Scientist: The target is an HTH domain protein from Bacillota: MEKHRRNIGEVSGIEQQIELNDTQKKIIKLLLEDNQLSAIKLADRIGIASRNIESNIKKLKELGILIRHGSPKNGYWEVTLTY

The starting nanobody, numbered sequentially along its chain: DVQLVESGGGLVQPGGSLRLSCAASGFTPSFRIEGWFRQAPGKEREFIGAINWNDGKPFYAISEKGRFTISRDNSKNTLYLQMNSLRPEDTAVYYCAKALGTVRGLIIVVAYWGQGTLVTVSS

In silico complex, binder last:
């Protein structure tokens, strides 16, 4: 018998939280707007070196947040975040 | 830009209740998950639970066993945490957060944190 306890709402499988740095957040926001942006275009839009963008993309891929589809020239990014 | 401000913290006796509020300003479509975390002294920040703004459905950490309830008032752009049956172990700084989303329902990816509000449970 449920009284004043919540009995609506799911038990989440969430076991981890991560914090993205400012560069990583900007990358995600830009790729949600245009999922074909290159690292060079991302670097230009954000105002940092391309190698820094590539490093952060690598980290975002390792976290499972970004997936590359297709070729380096003709592909696109999938942002895997669900909401 | 997004600003999050928690309120409602304070001193409460064991067994008591508090309701925390998180008022948000600024809005982007990519921030549809809002949640609560806490950090006790000397410990890492831990997830309590969150709510999906689109469907209003809360979800809670596996360790959370029903003393806390998350709700949202969309007209006020305000997130709430109702805490009941408080214990001294609940003493912590409580943070609201907006999240970009989750990865496979296993990792919550936080975009913005509030400043925190202190809750002290002591007799």
């Amino acid at each position: 018998m449920e009284k004043h306890r919540r009995n609506i709402g799911e038990v989440s499988g969430i076991e981890q939280q991560i914090e993205l740095n400012d560069t990583q957040k900007k990358i995600i926001k830009l790729l949600l707007e245009d999922n074909q942006l290159s690292a060079i275009k991302l670097a230009d839009r954000i105002g940092i070196a391309s190698r820094n963008i590539e490093s952060n993309i690598k980290k975002l891929k390792e976290l499972g947040i970004l997936i590359r589809h297709g070729s380096p020239k003709n592909g696109y990014w999938e942002v895997t975040l669900t909401y | 830009d997004v600003q999050l401000v928690e309120s409602g913290g304070g001193l409460v006796q064991p067994g008591g209740s508090l309701r925390l509020s998180c008022a948000a300003s600024g809005f982007t479509p990519s921030f549809r998950i809002e949640g609560w975390f806490r950090q006790a002294p000397g410990k890492e920040r831990e997830f309590i639970g969150a709510i999906n703004w689109n469907d209003g459905k809360p979800f809670y950490a596996i360790s959370e066993k029903g003393r806390f309830t998350i709700s949202r008032d969309n007209s006020k752009n305000t997130l709430y945490l109702q805490m009941n049956s408080l214990r001294p172990e609940d003493t912590a700084v409580y943070y609201c957060a907006k999240a970009l989303g989750t990865v496979r329902g296993l990792i919550i990816v936080v975009a913005y944190w509030g400043q925190g509000t202190l809750v002290t449970v002591s007799s």

All structures and binding effects here come from computer modelling, not from measurement.

What does the binder replacement I108V do in CDR3?

Colleague: I108 rests against target I14 and Q17 and forms backbone hydrogen bonds with Q16 and I18. The mutant comes out behind in the prediction, so the starting design remains the current lead. No reliable bound structure emerges, but valine is one carbon shorter and may fill the space less well.

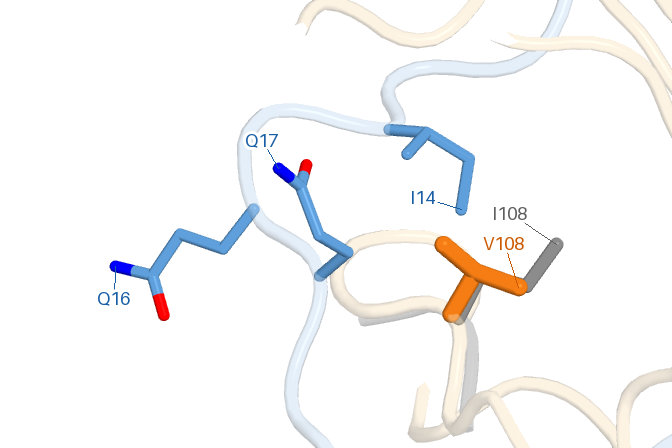
Binder I108V beside target I14, Q16 and Q17, with the old side chain gray, the new one orange and target residues blue. Only one of the repeated predictions is pictured each time, with dashes for its possible hydrogen bonds; the text follows the consensus of the predictions, so the two can differ.

Scientist: What about R32K+P58T+V110I?

Colleague: In CDR1, R32 touches target Y83. P58 in CDR2 contacts target G9 and pairs backbones with E10, while V110 in CDR3 pairs with target I18. The combination is predicted to strengthen binding and becomes the current lead. K32 has no lasting contact and T58 keeps only the backbone bond, but I110 adds a backbone bond to target L20 and packs against I18 and E19. Its larger nonpolar side chain plausibly helps, though the three effects cannot be separated here.

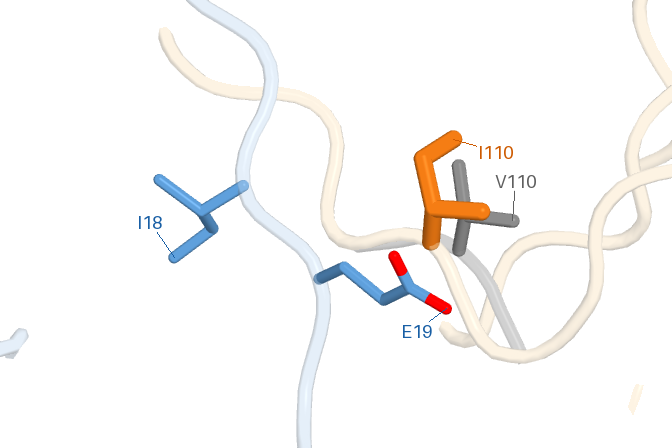
Binder V110I with target I18 and E19.

Scientist: How does F59L+I110N fare?

Colleague: F59 in CDR2 lies against target E10 and S12, and I110 runs alongside target I18 to L20. This mutant is expected to be a much weaker binder, and its placement is uncertain. Losing an aromatic ring, making a packing residue polar, or both could be responsible.

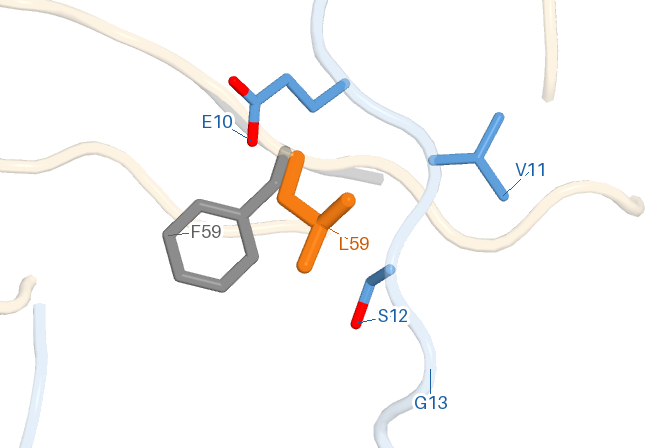
Binder F59L, superimposed on the earlier design's pose, with target E10, V11, S12 and G13.

Scientist: And S30I+A111G?

Colleague: S30 in CDR1 only grazes target K29, and the backbone of A111 in CDR3 hydrogen-bonds to target K25. The pair comes out far ahead in the prediction and is carried forward. I30 packs against target K29 and L32, and G111 keeps the bond. Binder F31, K32 and L100 also gain contacts with target K25, Y83 and I28, respectively. Isoleucine may supply a nonpolar surface for the target helix while glycine lets the loops settle closer, but neither is tested alone.

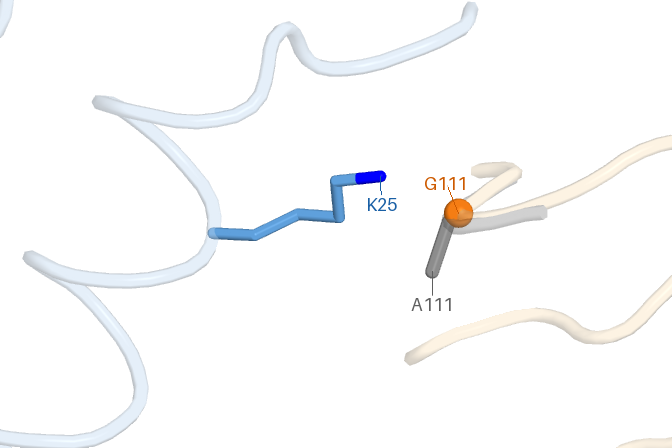
Binder A111G with target K25.

Scientist: What happens with K57R+I107R?

Colleague: K57 in CDR2 has no consistent partner, while I107 in CDR3 sits against target Q16 and I18. These replacements are computed to be strongly unfavorable. R57 brushes target I8, and R107 retains the packing and adds a hydrogen bond to the backbone of target L63. However, binder F59 loses target S12, and binder Y60 loses its G9 contact and E10 backbone bond. That loosening may outweigh the new bond.

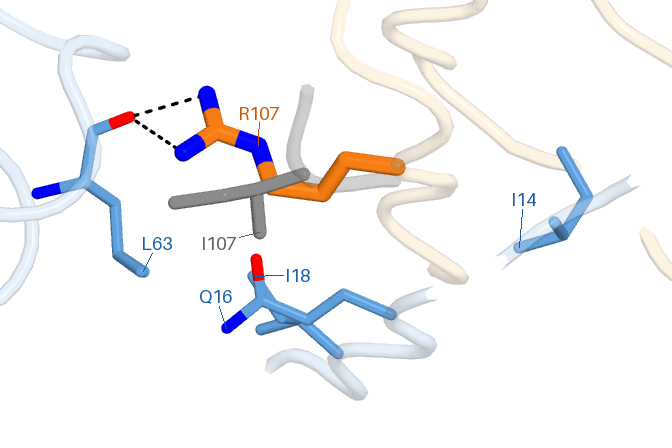
Binder I107R with target I14, Q16, I18 and L63.

Scientist: Suppose the mutant is N52V+G101W.

Colleague: N52 in CDR2 just reaches target Y83, and G101 in CDR3 skims target L81, T82 and Y83. The change is predicted to weaken binding greatly. V52 packs against target Y83, and W101 against I14 and T82, with a backbone bond to T82. Yet the binder shifts: its F31 reaches target L20, while its F59 and Y60 lose contacts at target G9 and S12. Making room for tryptophan may pull that part of the interface out of line.

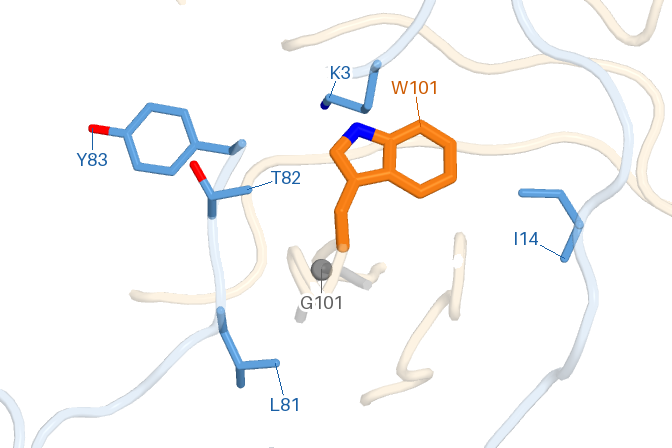
Binder G101W with target K3, I14, L81, T82 and Y83.

Scientist: Where does I30W+N52I+G101N land?

Colleague: I30 contacts target K29 and L32, whereas N52 and G101 lightly touch the target's C-terminal end. The mutant falls far behind the current lead in the prediction. With no dependable structure, crowding at binder position 30 or 101 is only a guess.

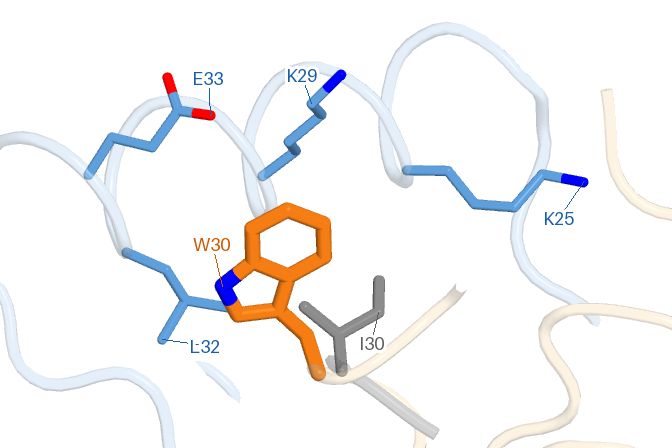
Binder I30W with target K25, K29, L32 and E33.

Scientist: What does I108V do on the current lead?

Colleague: I108 still packs against target I14 and Q17 and pairs with Q16 and I18. Here the replacement is predicted to be highly damaging. V108 keeps all those partners, and binder I107 even gains target Q17, so the contacts do not explain the result. Since valine loses on both backgrounds, isoleucine's extra carbon probably makes a snugger fit.

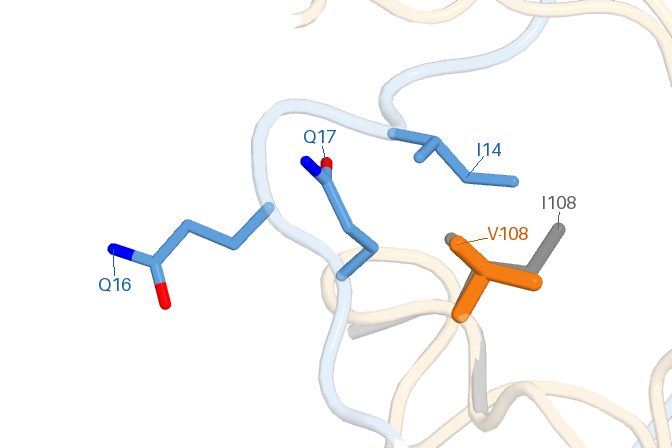
Binder I108V with target I14, Q16 and Q17.

Scientist: And L106Y, nearby in CDR3?

Colleague: L106 pairs backbones with target E15 and Q16 and leans on E15. Tyrosine is computed to be unfavorable. The backbone bonds survive, but the packing moves from target E15 to Q16, suggesting that the smaller leucine suits this spot better than a long, rigid ring.

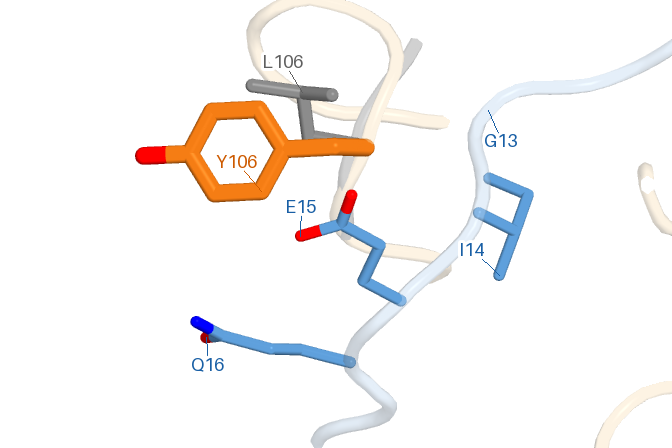
Binder L106Y with target G13, I14, E15 and Q16.

Scientist: How about G101V+I108T?

Colleague: G101 lies loosely beside target L81 to Y83, and I108 covers target I14 and Q17. A much weaker binder is expected, with no trustworthy bound arrangement. Threonine is shorter and more polar than isoleucine, which may spoil the packing, and valine could be too bulky in glycine's place.

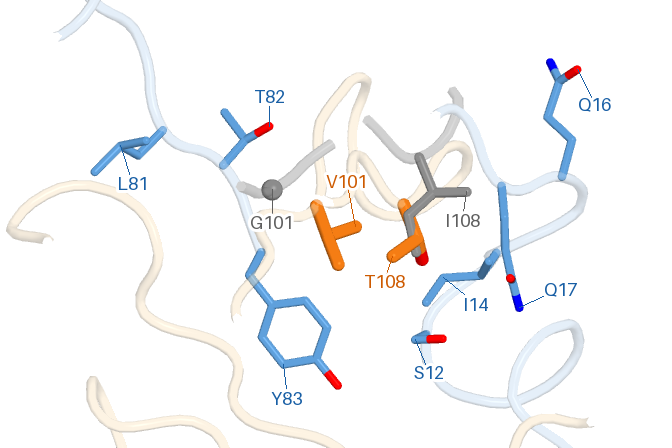
Binder G101V+I108T with target S12, I14, Q16, Q17, L81, T82 and Y83.

Scientist: What comes of D55S in CDR2?

Colleague: D55 makes no sustained contact with the target. The replacement is predicted to be advantageous and joins the current lead. S55 makes none either, so direct contacts cannot account for the gain. Removing a negative charge might alter the loop's shape or its longer-range electrostatics.

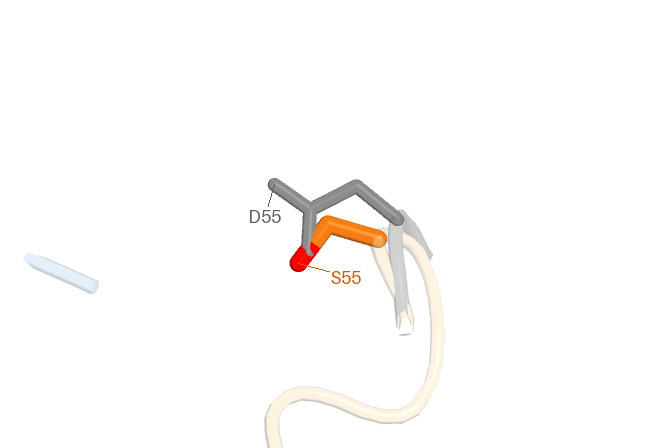
Binder D55S, with no target residue near enough to be drawn.

Scientist: What is the effect of I30D+F59W+Y112D?

Colleague: I30 touches target K29, F59 touches target E10 and S12, and Y112 in CDR3 rests on target K25. Together the replacements are predicted to weaken binding sharply. D30 forms a salt bridge with K29, W59 moves onto target V11, I14 and Y83, and D112 loses its hold. The binder shifts, gaining contacts at target V11 and G13, but its F31 and K32 lose their packing and its T58 loses the backbone bond. The salt bridge apparently cannot make up for that rearrangement.

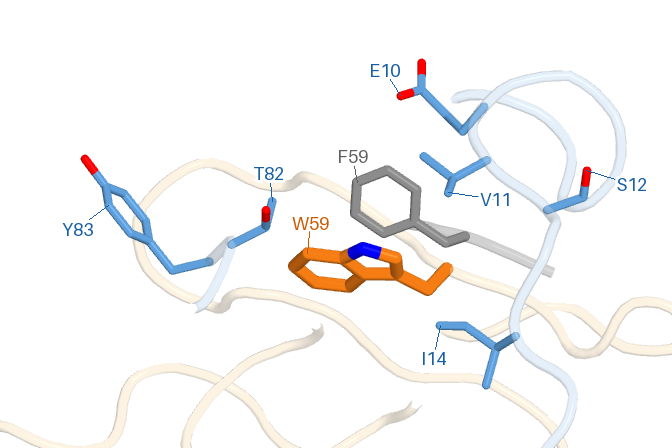
Binder F59W with target E10, V11, S12, I14, T82 and Y83.

Scientist: And I30V+I110V?

Colleague: I30 meets target K29, while I110 packs against target I18 and E19 and bonds to the backbones of I18 and L20. In the prediction, this mutant comes out far behind. V30 touches both target K29 and L32, whereas V110 keeps the backbone bonds but loses the packing. That points toward position 110 and fits the earlier gain with isoleucine there, although a cost at 30 remains possible.

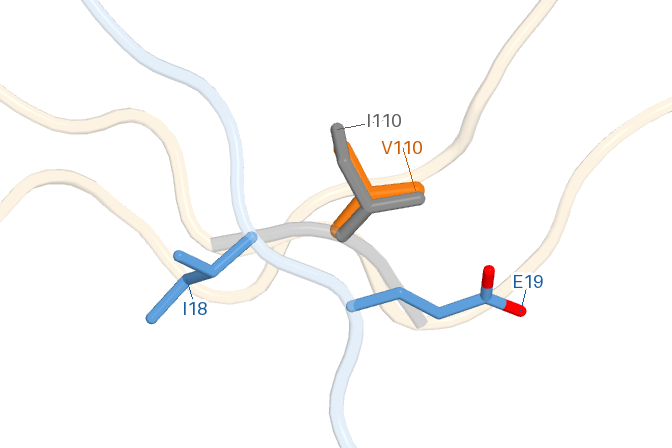
Binder I110V with target I18 and E19.

Scientist: How does T58Y+R104Q compare?

Colleague: T58 pairs backbones with target E10, and R104 in CDR3 has a glancing contact with target T82. The result is computed to be very unfavorable. Y58 bonds instead to the backbones of target N7 and G9 and packs against I8, while Q104 has no stable partner. Tyrosine may draw this target loop into a poorer pairing, though losing the arginine could also matter.

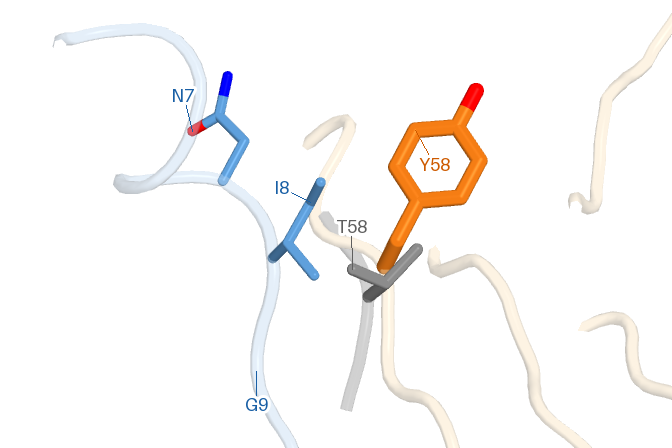
Binder T58Y with target N7, I8 and G9.

Scientist: What about I33T+L100R?

Colleague: I33 in CDR1 contacts target Y83, and L100 in CDR3 nestles among target L20, I28 and L81. The pair is predicted to be severely damaging, and the complex cannot be modelled with confidence. Arginine's charge probably suits that hydrophobic patch poorly, and threonine offers Y83 less nonpolar surface.

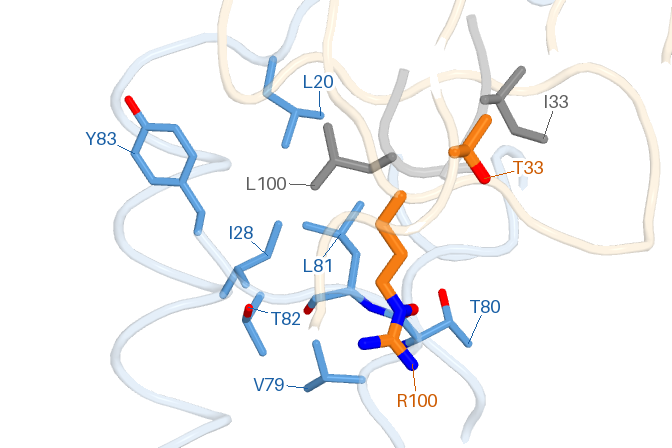
Binder I33T+L100R with target L20, I28, V79, T80, L81, T82 and Y83.

Scientist: And L100F+R104T?

Colleague: L100 occupies that same patch, and R104 scarcely reaches target T82. This mutant is expected to be a far weaker binder, again without a well-defined position. Phenylalanine is still hydrophobic, so size and shape may matter at 100 as well. However, both mutants that replace R104 also lose, leaving the cause open.

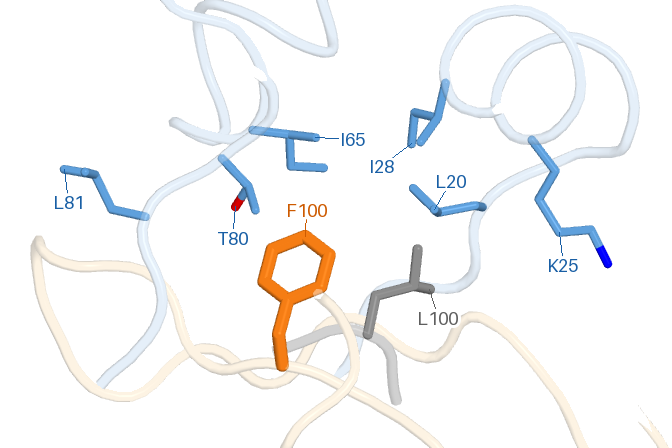
Binder L100F with target L20, K25, I28, I65, T80 and L81.

Scientist: What does I110K+G111D give?

Colleague: I110 lines target I18 to L20, and the G111 backbone bonds to target K25. Binding is predicted to weaken greatly, and the new contacts are too uncertain to describe. Although the new charges might seem to complement target E19 and K25, isoleucine's packing and glycine's compactness may be worth more.

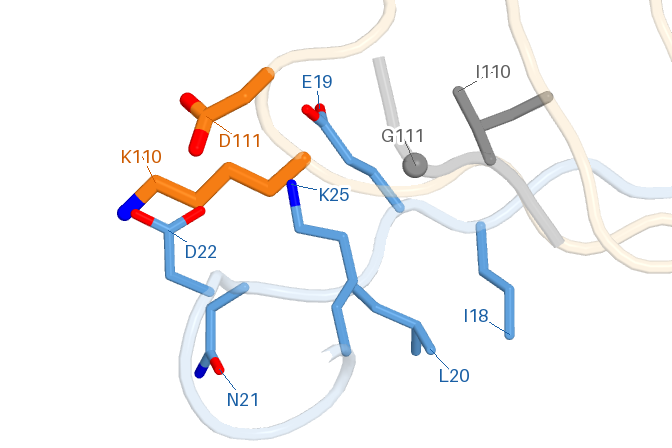
Binder I110K+G111D, superimposed on the earlier design's pose, with target I18, E19, L20, N21, D22 and K25.

Scientist: How does V109P fare in CDR3?

Colleague: V109 fits against target I18, L20, I65 and L81. Proline comes out far behind in the prediction. It loses target L81, and although binder V103 gains target I65, binder T102 loses a hydrogen bond to T82, and binder I107 and I110 lose packing on Q16 and I18, respectively. Proline's ring constrains the backbone, which probably distorts the neighboring strand contacts.

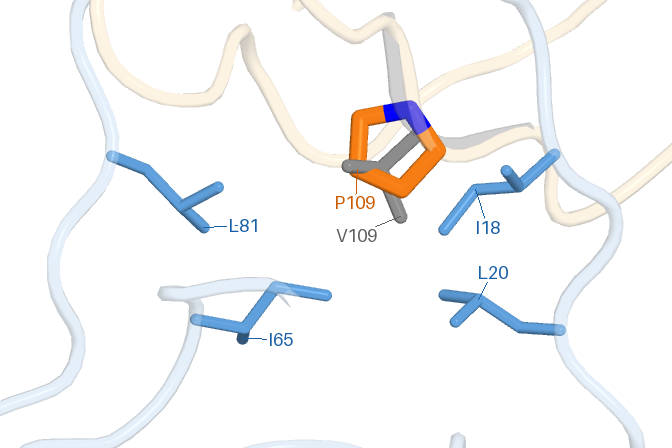
Binder V109P with target I18, L20, I65 and L81.

Scientist: Which design is best overall?

Colleague: The one carrying S30I+R32K+D55S+P58T+V110I+A111G. It comes out far ahead of the start in the prediction, with a confidently modelled interface.

Its sequence is: DVQLVESGGGLVQPGGSLRLSCAASGFTPIFKIEGWFRQAPGKEREFIGAINWNSGKTFYAISEKGRFTISRDNSKNTLYLQMNSLRPEDTAVYYCAKALGTVRGLIIVIGYWGQGTLVTVSS

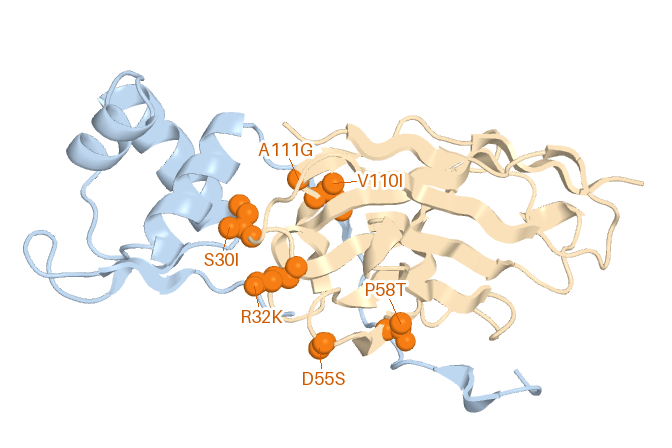
The whole final complex, with the target pale blue, the binder pale orange and side chains that differ from the start as orange spheres.

Scientist: So what does this target want from a binder?

Colleague: The predictions favor a CDR3 whose residues 105 to 110 pair backbones with target I14 to L20, supported by closely fitting aliphatic side chains. Single replacements support leucine over tyrosine at binder position 106, isoleucine over valine at 108, and valine over proline at 109. Combined replacements suggest, less firmly, isoleucine at 107 and 110, leucine at 100 for the target's hydrophobic patch, and glycine at 101 and 111.

Around that core, they favor nonpolar or aromatic surfaces: binder I30, F31 and Y112 against the target helix at K25 and K29, and binder I33 against target Y83. Binder T58, F59 and Y60 hold the target loop from G9 to S12, binder T102 hydrogen-bonds to target T82, and serine is preferred to aspartate at binder position 55.

They argue against putting charged or polar residues at the CDR3 packing positions, proline in the paired strand, or extra bulk at binder positions 58, 59 and 101. Mutants that gain a hydrogen bond or salt bridge while disturbing the existing backbone pairing are expected to be weaker binders.